A glutamate on a target helix is the landmark of this site: the nanobody reaches it from both CDR1 and CDR2. The helix around it mixes greasy residues with charged ones, so a binder here has to satisfy both. The target is a polymerase nucleotidyl transferase domain-containing protein from Betaproteobacteria, and the sequence shown may be a single domain of it.

Target sequence: MSQMKCRVLFGPANIGDIINETRKAIQTITLVESRLSSVYGFGSAFRGEEFQDIDILAVLGKKTGSMIETYYALREVLVSATRMYGAPIHLTVLTEPEFESRPLKCMKELVPLWTNES

Starting nanobody (VHH): QVQLQESGGGLVQAGGSLRLSCAVSGSSFSSKVMGWYRQAPGKQREFVASITTRGYTLYRDSVKGRFTISRDNAKNTVYLQMNSLKPEDTAVYYCNALEPPGPFSTEYEDYWGQGTQVTVSS

Co-folded model of the target and the binder:
């Protein structure tokens, strides 16, 4: 079915709440999904503005493991954690080399949600 | 047609326990993220707990440590074990089944049960 609808805006979200909720969700999988290197929020939801979606960037490390399984595990917990906002999740996944070779401008606007410390 | 049937609600004294069940029919249960929500009179529906297809769980802060969500894929059923119940837990509890969208989709596909009343008296 075609997605023809009025523009739907949400929020603004309390920045502390959205950060805490997404951090809790990510932590539920980090011990099992060892391929995750870091996870960030970005876009208007994480700037405390009205938003149409909730933007998440995940960076995968060099370890072996299923990128697809990691993507779905992460997406499922994030959707659950942010469902109360009503807005869809837009999850982008990059490998570490892809993340390092991309324009640095996105790194200045990224809100850290989780990082592998070590 | 997807149907969600809640059961296990009722009247219980503060400090008591209840176990809610939600049976899912008419679609694949194992592919769905399952959740429990609740709504008290005059209030907005609020998140209580969820369990992903891989078994990861999330809880509303006010119920963490007291409530446990679980799923049995063989019985197509999700459960909510509620311990140490308080009067503020009084609400209609709704089962929710969510089919996660694809990577680039903004569409949600979810289903709701009819609700089961939980009343906690002091």
């Amino acid at each position: 079915m075609s997605q023809m609808k009025c523009r739907v805006l949400f929020g603004p979200a309390n920045i502390g709440d959205i950060i805490n909720e997404t951090r809790k969700a990510i932590q539920t999988i980090t011990l099992v999904e060892s391929r995750l290197s870091s996870v960030y929020g970005f876009g208007s939801a994480f700037r405390g503005e009205e938003f149409q979606d909730i933007d998440i960037l995940a960076v995968l490390g060099k370890k072996t493991g299923s990128m697809i399984e990691t993507y779905y595990a992460l997406r499922e917990v994030l959707v659950s954690a942010t469902r109360m906002y009503g807005a869809p999740i837009h999850l982008t996944v990059l490998t570490e080399p892809e993340f390092e070779s991309r324009p640095l401008k996105c790194m200045k606007e990224l809100v850290p949600l989780w990082t592998n410390e070590s | 047609q997807v149907q969600l049937q809640e059961s296990g609600g009722g009247l219980v004294q503060a400090g008591g326990s209840l176990r809610l069940s939600c049976a899912v029919s008419g679609s694949s249960f194992s592919s769905k993220v399952m959740g429990w929500y609740r709504q008290a009179p005059g209030k907005q529906r609020e998140f209580v707990a969820s369990i992903t297809t891989r078994g990861y769980t999330l809880y509303r802060d006010s119920v963490k440590g007291r409530f446990t969500i679980s799923r049995d894929n063989a019985k197509n059923t999700v459960y909510l074990q509620m311990n140490s119940l308080k009067p503020e837990d009084t609400a209609v509890y709704y089962c929710n089944a969510l089919e996660p969208p694809g990577p680039f989709s903004t569409e949600y596909e979810d289903y709701w049960g009819q609700g089961t009343q939980v009343t906690v008296s002091s």

Residues are numbered sequentially along each chain, so nanobody positions do not follow an antibody numbering scheme. All the structures and outcomes on this page are computed, not measured in a laboratory, and whether any of these designs really binds is unknown.

The landmark is target Glu76. In the starting design, binder Val33 and Thr52 pack against it and Thr53 hydrogen-bonds to it. Next door, binder Arg54 forms salt bridges with target Glu33 and Glu69, Tyr56 and Leu58 cover the greasy patches of two helices, and Asp110 in CDR3 pairs with target Arg83. Each mutant below is compared with the parent sequence, meaning the best-ranked design up to that point.

## Mutant 1: p.Gly102Pro

The edit p.Gly102Pro, in CDR3, is predicted to be helpful, and the mutant becomes the parent sequence. Gly102 uses its backbone to hydrogen-bond to target Arg75, and Pro102 keeps that bond. Nearby, binder Arg54 gains a salt bridge with target Glu76, and binder Pro100 now packs on the same glutamate. Proline is stiffer than glycine, so a steadier loop may be part of the gain.

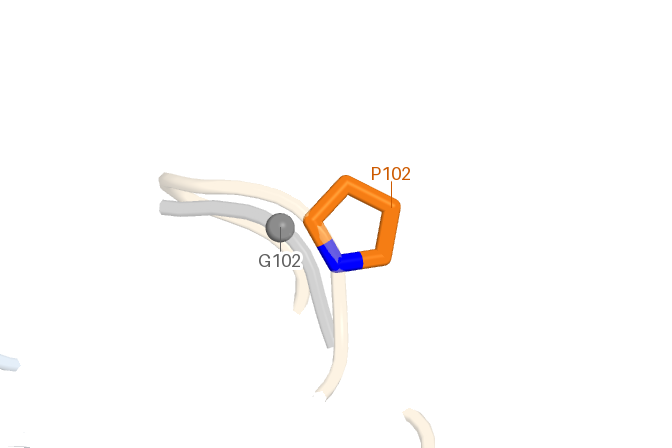
Close-up of p.Gly102Pro, with the old side chain in gray and the new one in orange; target residues would be blue, but none is close enough to be drawn. The close-ups each come from a single predicted structure, whose polar contacts are dashed; the text follows the consensus of the predictions, so the two can differ.

## Mutant 2: p.Thr53Asp

At CDR2 position 53, p.Thr53Asp is computed to be strongly unfavorable, and the parent sequence stays as it is. Thr53 is closely tied to target Glu76, through packing and through hydrogen bonds from both its backbone and its side chain. For the aspartate mutant the model gives no reliable placement, so its new contacts cannot be read. The likely problem is charge: aspartate brings a second negative group towards a glutamate, where threonine is neutral and can hydrogen-bond.

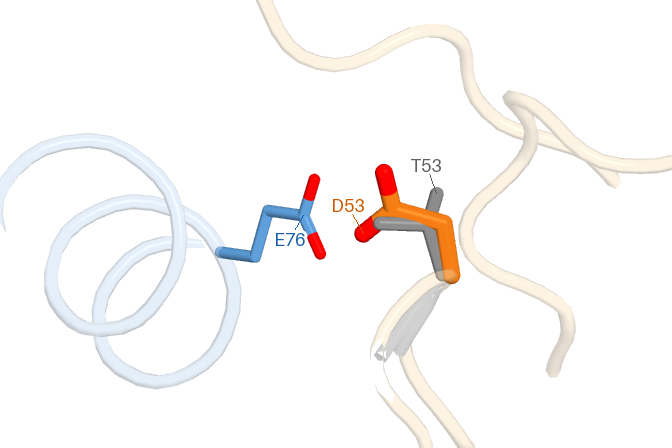
Close-up of p.Thr53Asp, laid onto the earlier design's pose, with target Glu76.

## Mutant 3: p.Pro100Phe, p.Pro102Gly and p.Ser105Thr

This mutant changes three CDR3 residues at once, p.Pro100Phe, p.Pro102Gly and p.Ser105Thr, and it outperforms the parent sequence in silico. All three edits are carried forward, which returns position 102 to glycine.

Pro100 touches only target Glu76, whereas Phe100 packs across Arg75, Glu76 and Val79. Gly102 keeps the backbone hydrogen bond to Arg75. The backbone of residue 105 also bonds to Arg75, and with threonine there it reaches target Tyr71 as well. There are costs: binder Arg54 loses its salt bridge with Glu76, and binder Asp61 now lies near target Glu21, which has the same charge. The broader aromatic surface at position 100 probably contributes, but the three edits are not separated here.

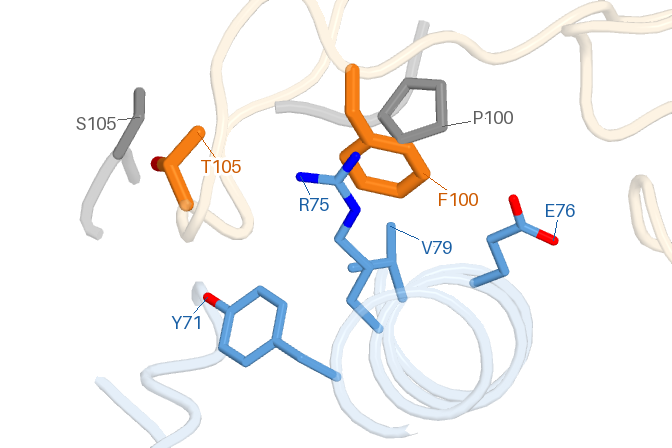
Close-up of p.Pro100Phe and p.Ser105Thr, with target Tyr71, Arg75, Glu76 and Val79.

## Mutant 4: p.Leu98Tyr, p.Phe104Thr and p.Thr106Pro

Together, the CDR3 edits p.Leu98Tyr, p.Phe104Thr and p.Thr106Pro are predicted to destabilize the complex badly, so none is kept. In the parent sequence, Phe104 packs on target Ile68 and Tyr71, and the Thr106 side chain hydrogen-bonds to the backbone of Ile89. Thr104 and Pro106 hold no lasting contact with the target. Tyr98 does find Val79, in place of the Arg83 contact made by Leu98. The backbone hydrogen bonds of binder Gly102 and Thr105 disappear too. Losing an aromatic anchor and a polar one together plausibly explains the drop, though the share of each edit is unknown.

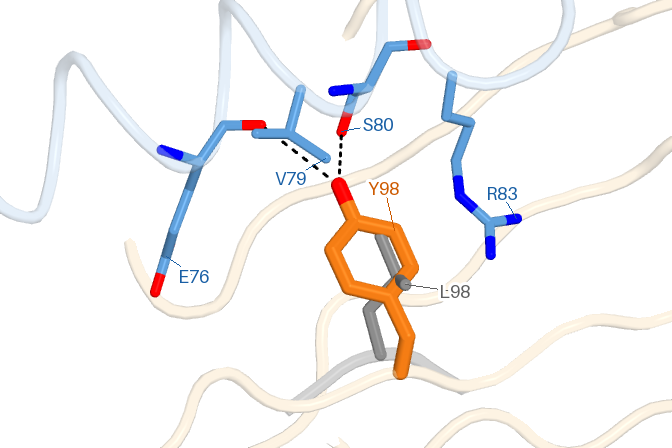
Close-up of p.Leu98Tyr, with target Glu76, Val79, Ser80 and Arg83.

## Mutant 5: p.Pro101Leu

Still in CDR3, p.Pro101Leu ranks better than the parent sequence and is carried forward. Neither Pro101 nor Leu101 keeps a steady contact with the target. The visible changes are elsewhere and point in opposite directions: binder Tyr56 gains packing on target Ala73, while the backbone of binder Phe104 loses its hydrogen bond to Tyr71. These contacts do not explain the improvement.

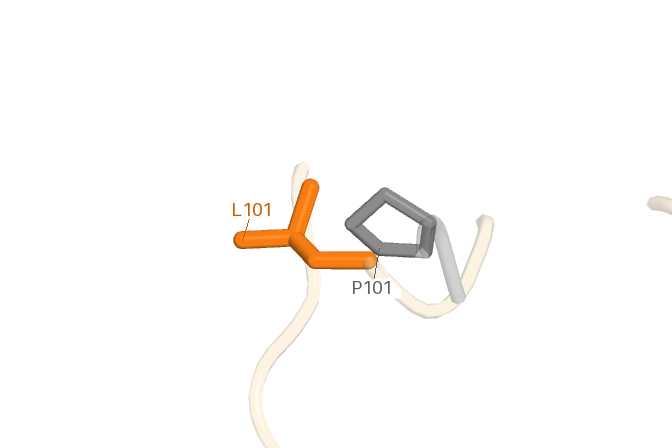
Close-up of p.Pro101Leu, with no target residue close enough to be drawn.

## Mutant 6: p.Tyr59Gly, p.Phe100Ile and p.Asp110Phe

One edit in CDR2, p.Tyr59Gly, joins two in CDR3, p.Phe100Ile and p.Asp110Phe. The combination is predicted to be very harmful, and the parent sequence is unchanged. Position 59 has no steady target contact before or after. Ile100 still packs on target Arg75 and Glu76 but no longer on Val79. At position 110, a salt bridge with target Arg83 gives way to simple packing by phenylalanine, and binder Arg54 also loses its salt bridge with Glu33. Removing the negative charge that faces Arg83 is a likely factor, but it cannot be isolated from the other two edits.

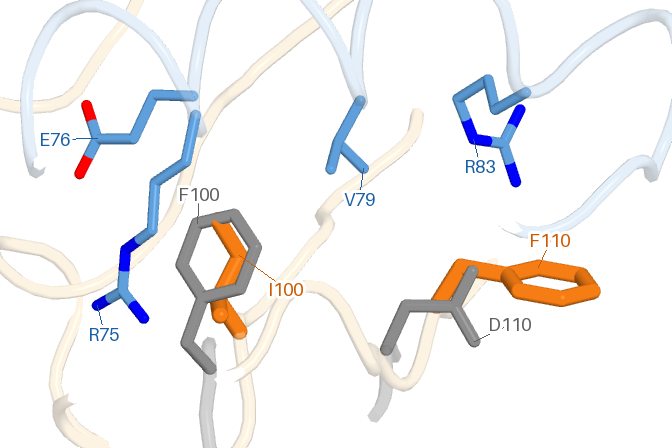
Close-up of p.Phe100Ile and p.Asp110Phe, with target Arg75, Glu76, Val79 and Arg83.

## Mutant 7: p.Ser50Thr, p.Leu58Met and p.Thr105Ile

With p.Ser50Thr and p.Leu58Met in CDR2 and p.Thr105Ile in CDR3, the mutant ranks worse than the parent sequence, and the edits are dropped. Leu58 lies in a greasy patch formed by target Ala25, Thr28, Val77, Ser80 and Ala81. Met58 keeps the first three but loses Ser80 and Ala81, while Thr50 packs on Ser80 more firmly than serine did. Ile105 keeps both backbone hydrogen bonds, to Tyr71 and Arg75. The salt bridge between binder Arg54 and target Glu33 is gone, which may matter as much as anything at the edited positions.

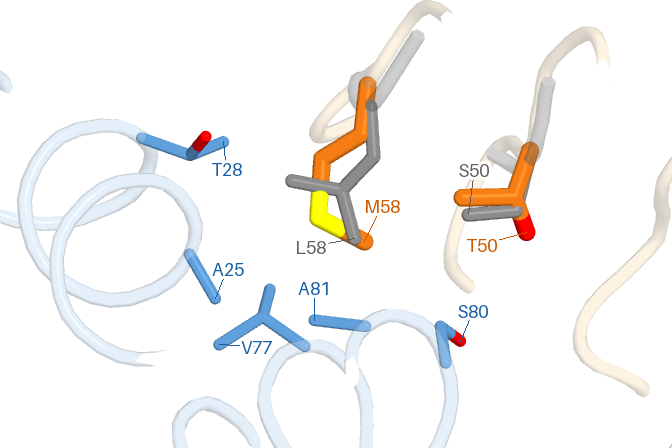
Close-up of p.Ser50Thr and p.Leu58Met, with target Ala25, Thr28, Val77, Ser80 and Ala81.

## Mutant 8: p.Leu58Val, p.Pro103Tyr and p.Asp110Gln

The CDR2 edit p.Leu58Val, combined with p.Pro103Tyr and p.Asp110Gln in CDR3, underperforms the parent sequence by a wide margin in silico. Nothing is carried forward. Val58 is left with only a marginal contact to target Ala81. Tyr103 replaces a backbone hydrogen bond to Tyr72 with slight contact to Tyr72 and Arg75. Gln110 still hydrogen-bonds to Arg83, but without the charge needed for a salt bridge. A shorter side chain at 58 and a neutral one at 110 both look costly, yet the mutant does not show which weighs more.

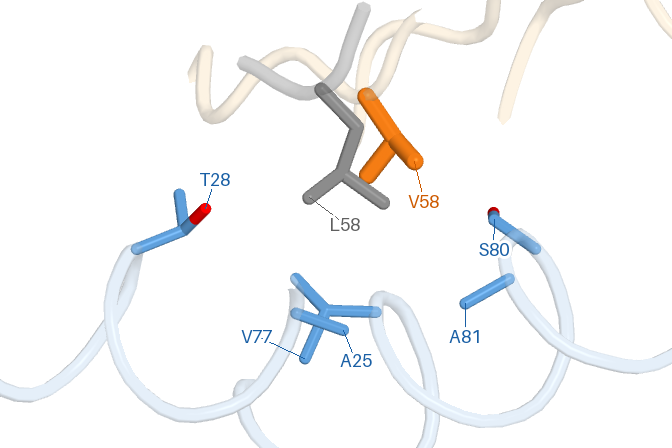
Close-up of p.Leu58Val, with target Ala25, Thr28, Val77, Ser80 and Ala81.

## Mutant 9: p.Leu58Gln, p.Phe100Ile and p.Gly102Leu

Here p.Leu58Gln in CDR2 is paired with p.Phe100Ile and p.Gly102Leu in CDR3, and the mutant is computed to be highly unfavorable. The parent sequence stands. Gln58 packs only on target Ala25, though its side chain does hydrogen-bond to the backbone of Val77. Ile100 reaches the same three residues as Phe100, and Leu102 keeps the backbone hydrogen bond to Arg75. The clearest loss is therefore at position 58, where a polar side chain probably suits the greasy patch poorly. The other two edits may still contribute.

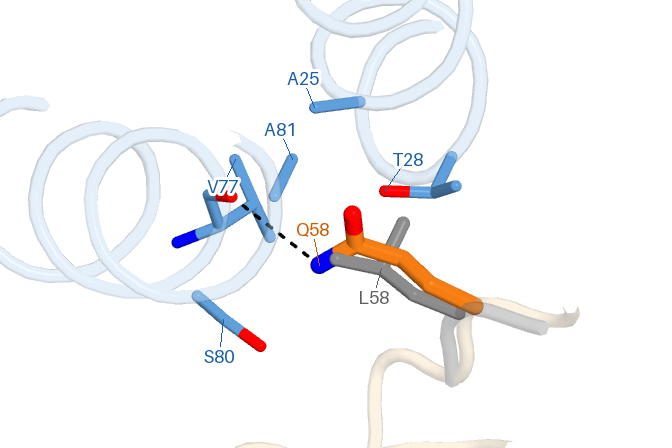
Close-up of p.Leu58Gln, with target Ala25, Thr28, Val77, Ser80 and Ala81.

## Mutant 10: p.Phe100Gly

Made alone, p.Phe100Gly is predicted to be severely harmful, and Phe100 stays in the parent sequence. Glycine has no side chain to replace the packing on target Arg75, Glu76 and Val79, and no steady contact remains at this position. Binder Tyr108 shifts its packing from Arg83 to Arg75 and hydrogen-bonds there, but this does not make up the difference. Because the edit stands alone, it supports the inference that the bulk of Phe100 matters.

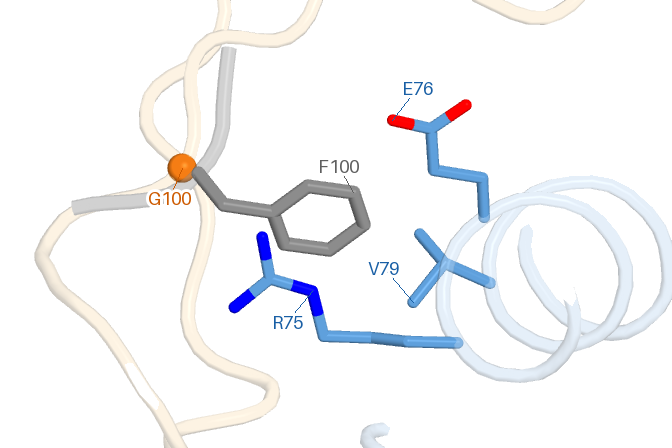
Close-up of p.Phe100Gly, with target Arg75, Glu76 and Val79.

## Mutant 11: p.Tyr56Phe

The CDR2 edit p.Tyr56Phe ranks worse, so the tyrosine is retained. Tyr56 packs on target Thr28, Ile29, Val32, Glu33 and Ala73, and also hydrogen-bonds to Glu33. Phe56 keeps the packing on the first three and loses the rest. The two side chains differ only by a hydroxyl group, so the lost polar contact with Glu33 is the probable reason.

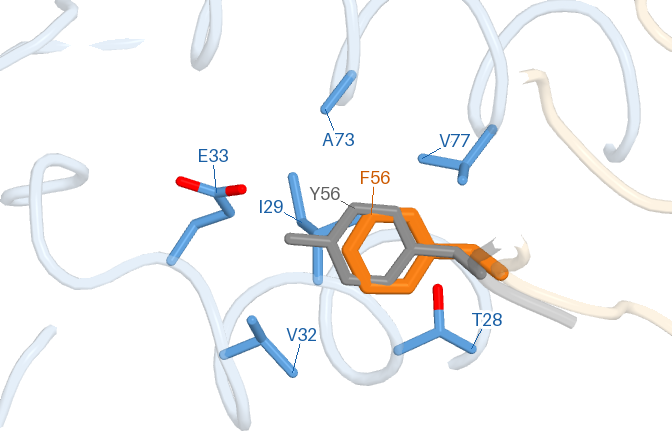
Close-up of p.Tyr56Phe, with target Thr28, Ile29, Val32, Glu33, Ala73 and Val77.

## Mutant 12: p.Arg54Leu

Replacing a charged CDR2 residue with a greasy one, p.Arg54Leu is predicted to destabilize the complex, and the parent sequence keeps its arginine. Arg54 bridges two acidic target residues, Glu33 and Glu69. Leu54 makes neither salt bridge and has only a faint contact with Glu76. Leucine cannot balance the negative charge here, which likely accounts for the loss.

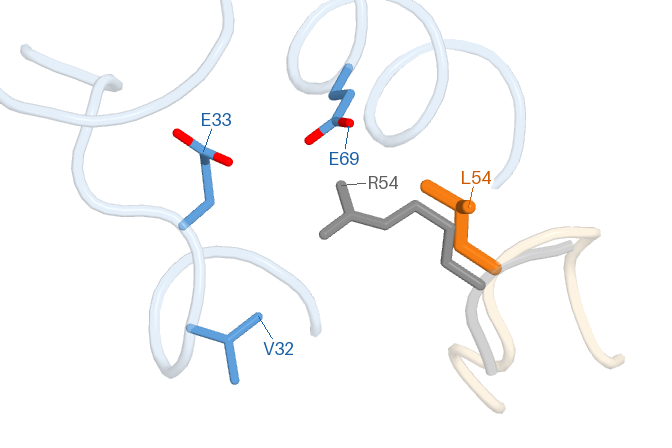
Close-up of p.Arg54Leu, with target Val32, Glu33 and Glu69.

## Mutant 13: p.Tyr56Arg

With p.Tyr56Arg, position 56 gains a positive charge, and the mutant underperforms the parent sequence in silico. The edit is not adopted. Arg56 does form a salt bridge with target Glu33, but binder Arg54 gives up its own bridge to that residue. Packing at position 56 shrinks to Ile29 alone. The new charge seems to duplicate a role already filled, at the expense of aromatic packing.

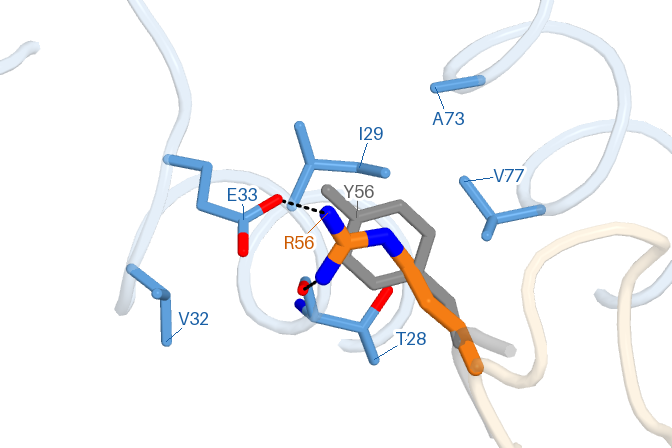
Close-up of p.Tyr56Arg, with target Thr28, Ile29, Val32, Glu33, Ala73 and Val77.

## Mutant 14: p.Ser50Lys, p.Arg54Asn and p.Phe100Trp

Two CDR2 edits, p.Ser50Lys and p.Arg54Asn, accompany p.Phe100Trp in CDR3. This mutant ranks much worse, and the parent sequence is untouched. The model does not settle on a dependable arrangement, so contacts cannot explain the result. Asparagine lacks the positive charge that Arg54 offers to target Glu33 and Glu69, which is one possible cause. The mutant gives no separate verdict on lysine at 50 or tryptophan at 100.

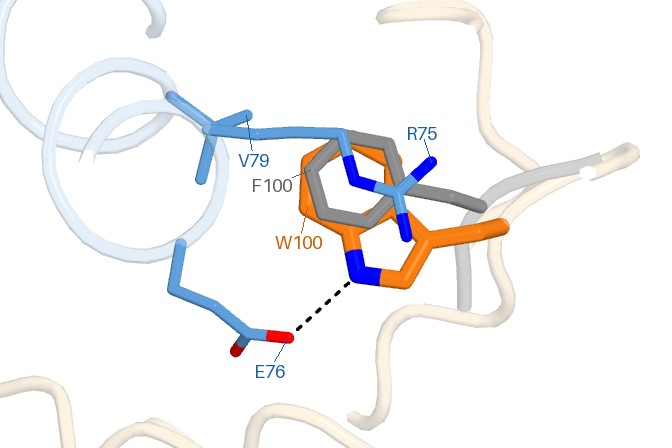
Close-up of p.Phe100Trp, with target Arg75, Glu76 and Val79.

## Mutant 15: p.Phe104Tyr

In CDR3, p.Phe104Tyr is computed to be unfavorable, and phenylalanine stays. Phe104 packs on target Ile68 and Tyr71, while Tyr104 keeps only Ile68. Binder Tyr56 also loses its packing on Ala73. The added hydroxyl makes the side chain more polar without gaining a recorded hydrogen bond, which may be why it fits this greasy spot less well.

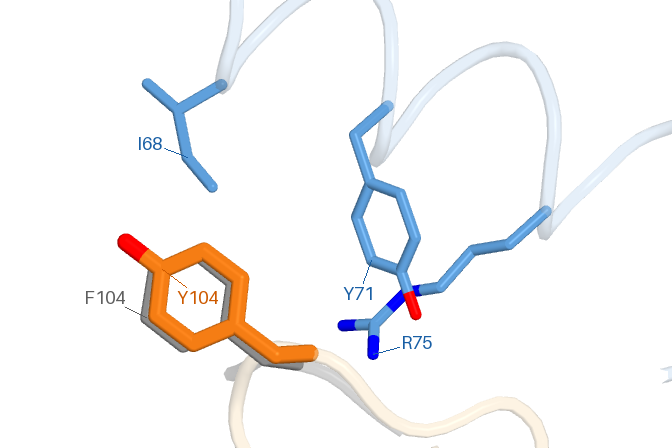
Close-up of p.Phe104Tyr, with target Ile68, Tyr71 and Arg75.

## Mutant 16: p.Phe100Met

The single edit p.Phe100Met is predicted to be harmful, and the parent sequence is kept. Met100 packs on the same target residues as Phe100: Arg75, Glu76 and Val79. What disappears is the salt bridge between binder Arg54 and target Glu33. Methionine is greasy but not aromatic, so the flat ring of phenylalanine may be worth more than the list of contacts suggests.

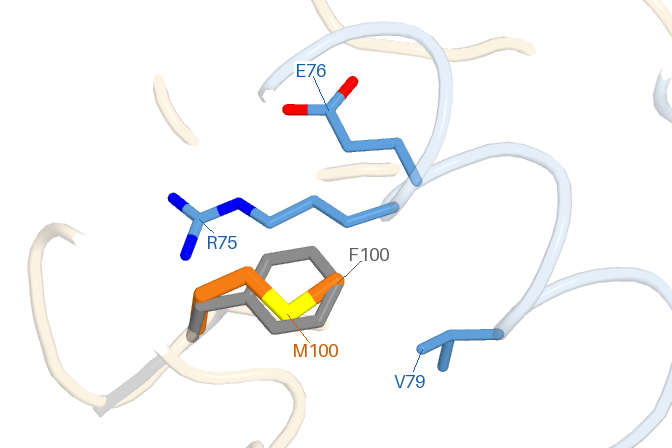
Close-up of p.Phe100Met, with target Arg75, Glu76 and Val79.

## Mutant 17: p.Gly102Tyr

At position 102, p.Gly102Tyr ranks worse than the parent sequence, which keeps glycine. Tyr102 preserves the backbone hydrogen bond to target Arg75, and binder Phe104 even gains a backbone bond to Tyr71 and packing on Tyr72. Against that, binder Tyr56 loses its packing on Glu33 and Ala73. A large side chain may disturb the fit of its neighbors, though the contacts alone do not settle it.

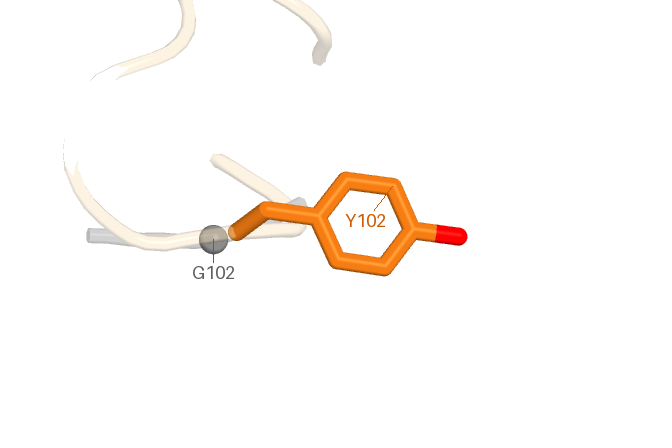
Close-up of p.Gly102Tyr, with no target residue close enough to be drawn.

## Mutant 18: p.Tyr108Glu

The CDR3 edit p.Tyr108Glu is predicted to be harmful and is not carried forward. Tyr108 packs on target Val79 and Arg83 and hydrogen-bonds to Arg83. Glu108 has the opposite charge to Arg83, yet it makes only weak contact with either residue. Losing the aromatic surface probably costs more than the new charge returns.

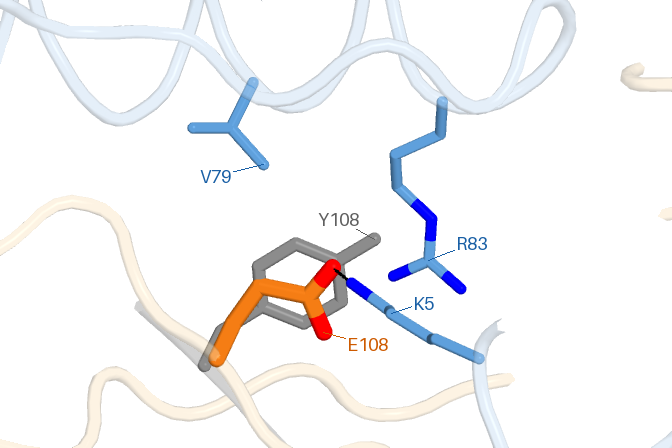
Close-up of p.Tyr108Glu, with target Lys5, Val79 and Arg83.

## The final design

The best-ranked design is the parent sequence left after mutant 5. It differs from the start by p.Pro100Phe, p.Pro101Leu and p.Ser105Thr, and it is predicted to be far better than the starting nanobody.

Final sequence: QVQLQESGGGLVQAGGSLRLSCAVSGSSFSSKVMGWYRQAPGKQREFVASITTRGYTLYRDSVKGRFTISRDNAKNTVYLQMNSLKPEDTAVYYCNALEFLGPFTTEYEDYWGQGTQVTVSS

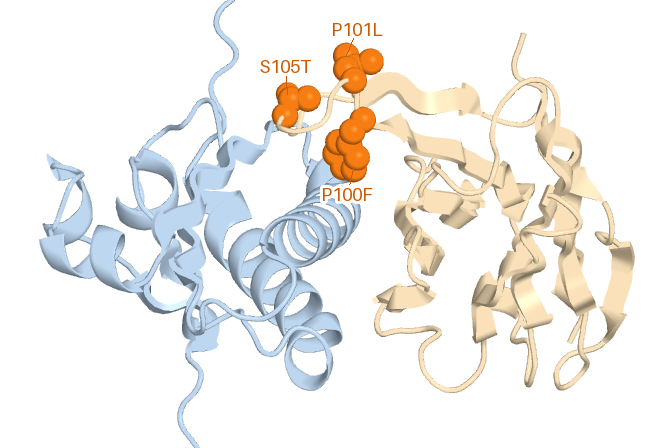
The whole final complex, with the target in pale blue, the binder in pale orange, and the side chains that differ from the start as orange spheres.

## What this target wants from a binder

The predictions favor a binder that matches charge at the edges of the site and fills the greasy ground between. In CDR2, position 54 wants a positive charge for target Glu33 and Glu69: leucine alone ranks worse, and asparagine fails in a combination. Position 53 suits a neutral residue that can hydrogen-bond to Glu76, and aspartate should be avoided. Position 56 favors tyrosine, which combines packing with a hydrogen bond to Glu33; neither phenylalanine nor arginine replaces both. Leucine looks best at position 58, although methionine, valine and glutamine were tried there only alongside other edits.

In CDR3, position 100 wants a large aromatic side chain, specifically phenylalanine. Glycine is much worse and methionine is worse, while isoleucine and tryptophan appear only in failed combinations. Position 104 favors phenylalanine over tyrosine, and position 108 favors tyrosine over glutamate. A negative charge at position 110 suits Arg83, with the caution that both replacements there came with other edits. Position 102 works through its backbone: glycine and proline each appear in improved designs, while tyrosine ranks worse and leucine fails in company. Leucine at 101 helps for reasons the contacts do not show.

The main things to avoid are negative charge near Glu76, the loss of positive charge near Glu33 and Glu69, and small or polar replacements where the binder covers greasy surface. A matching contact list is no guarantee either, as methionine at position 100 shows.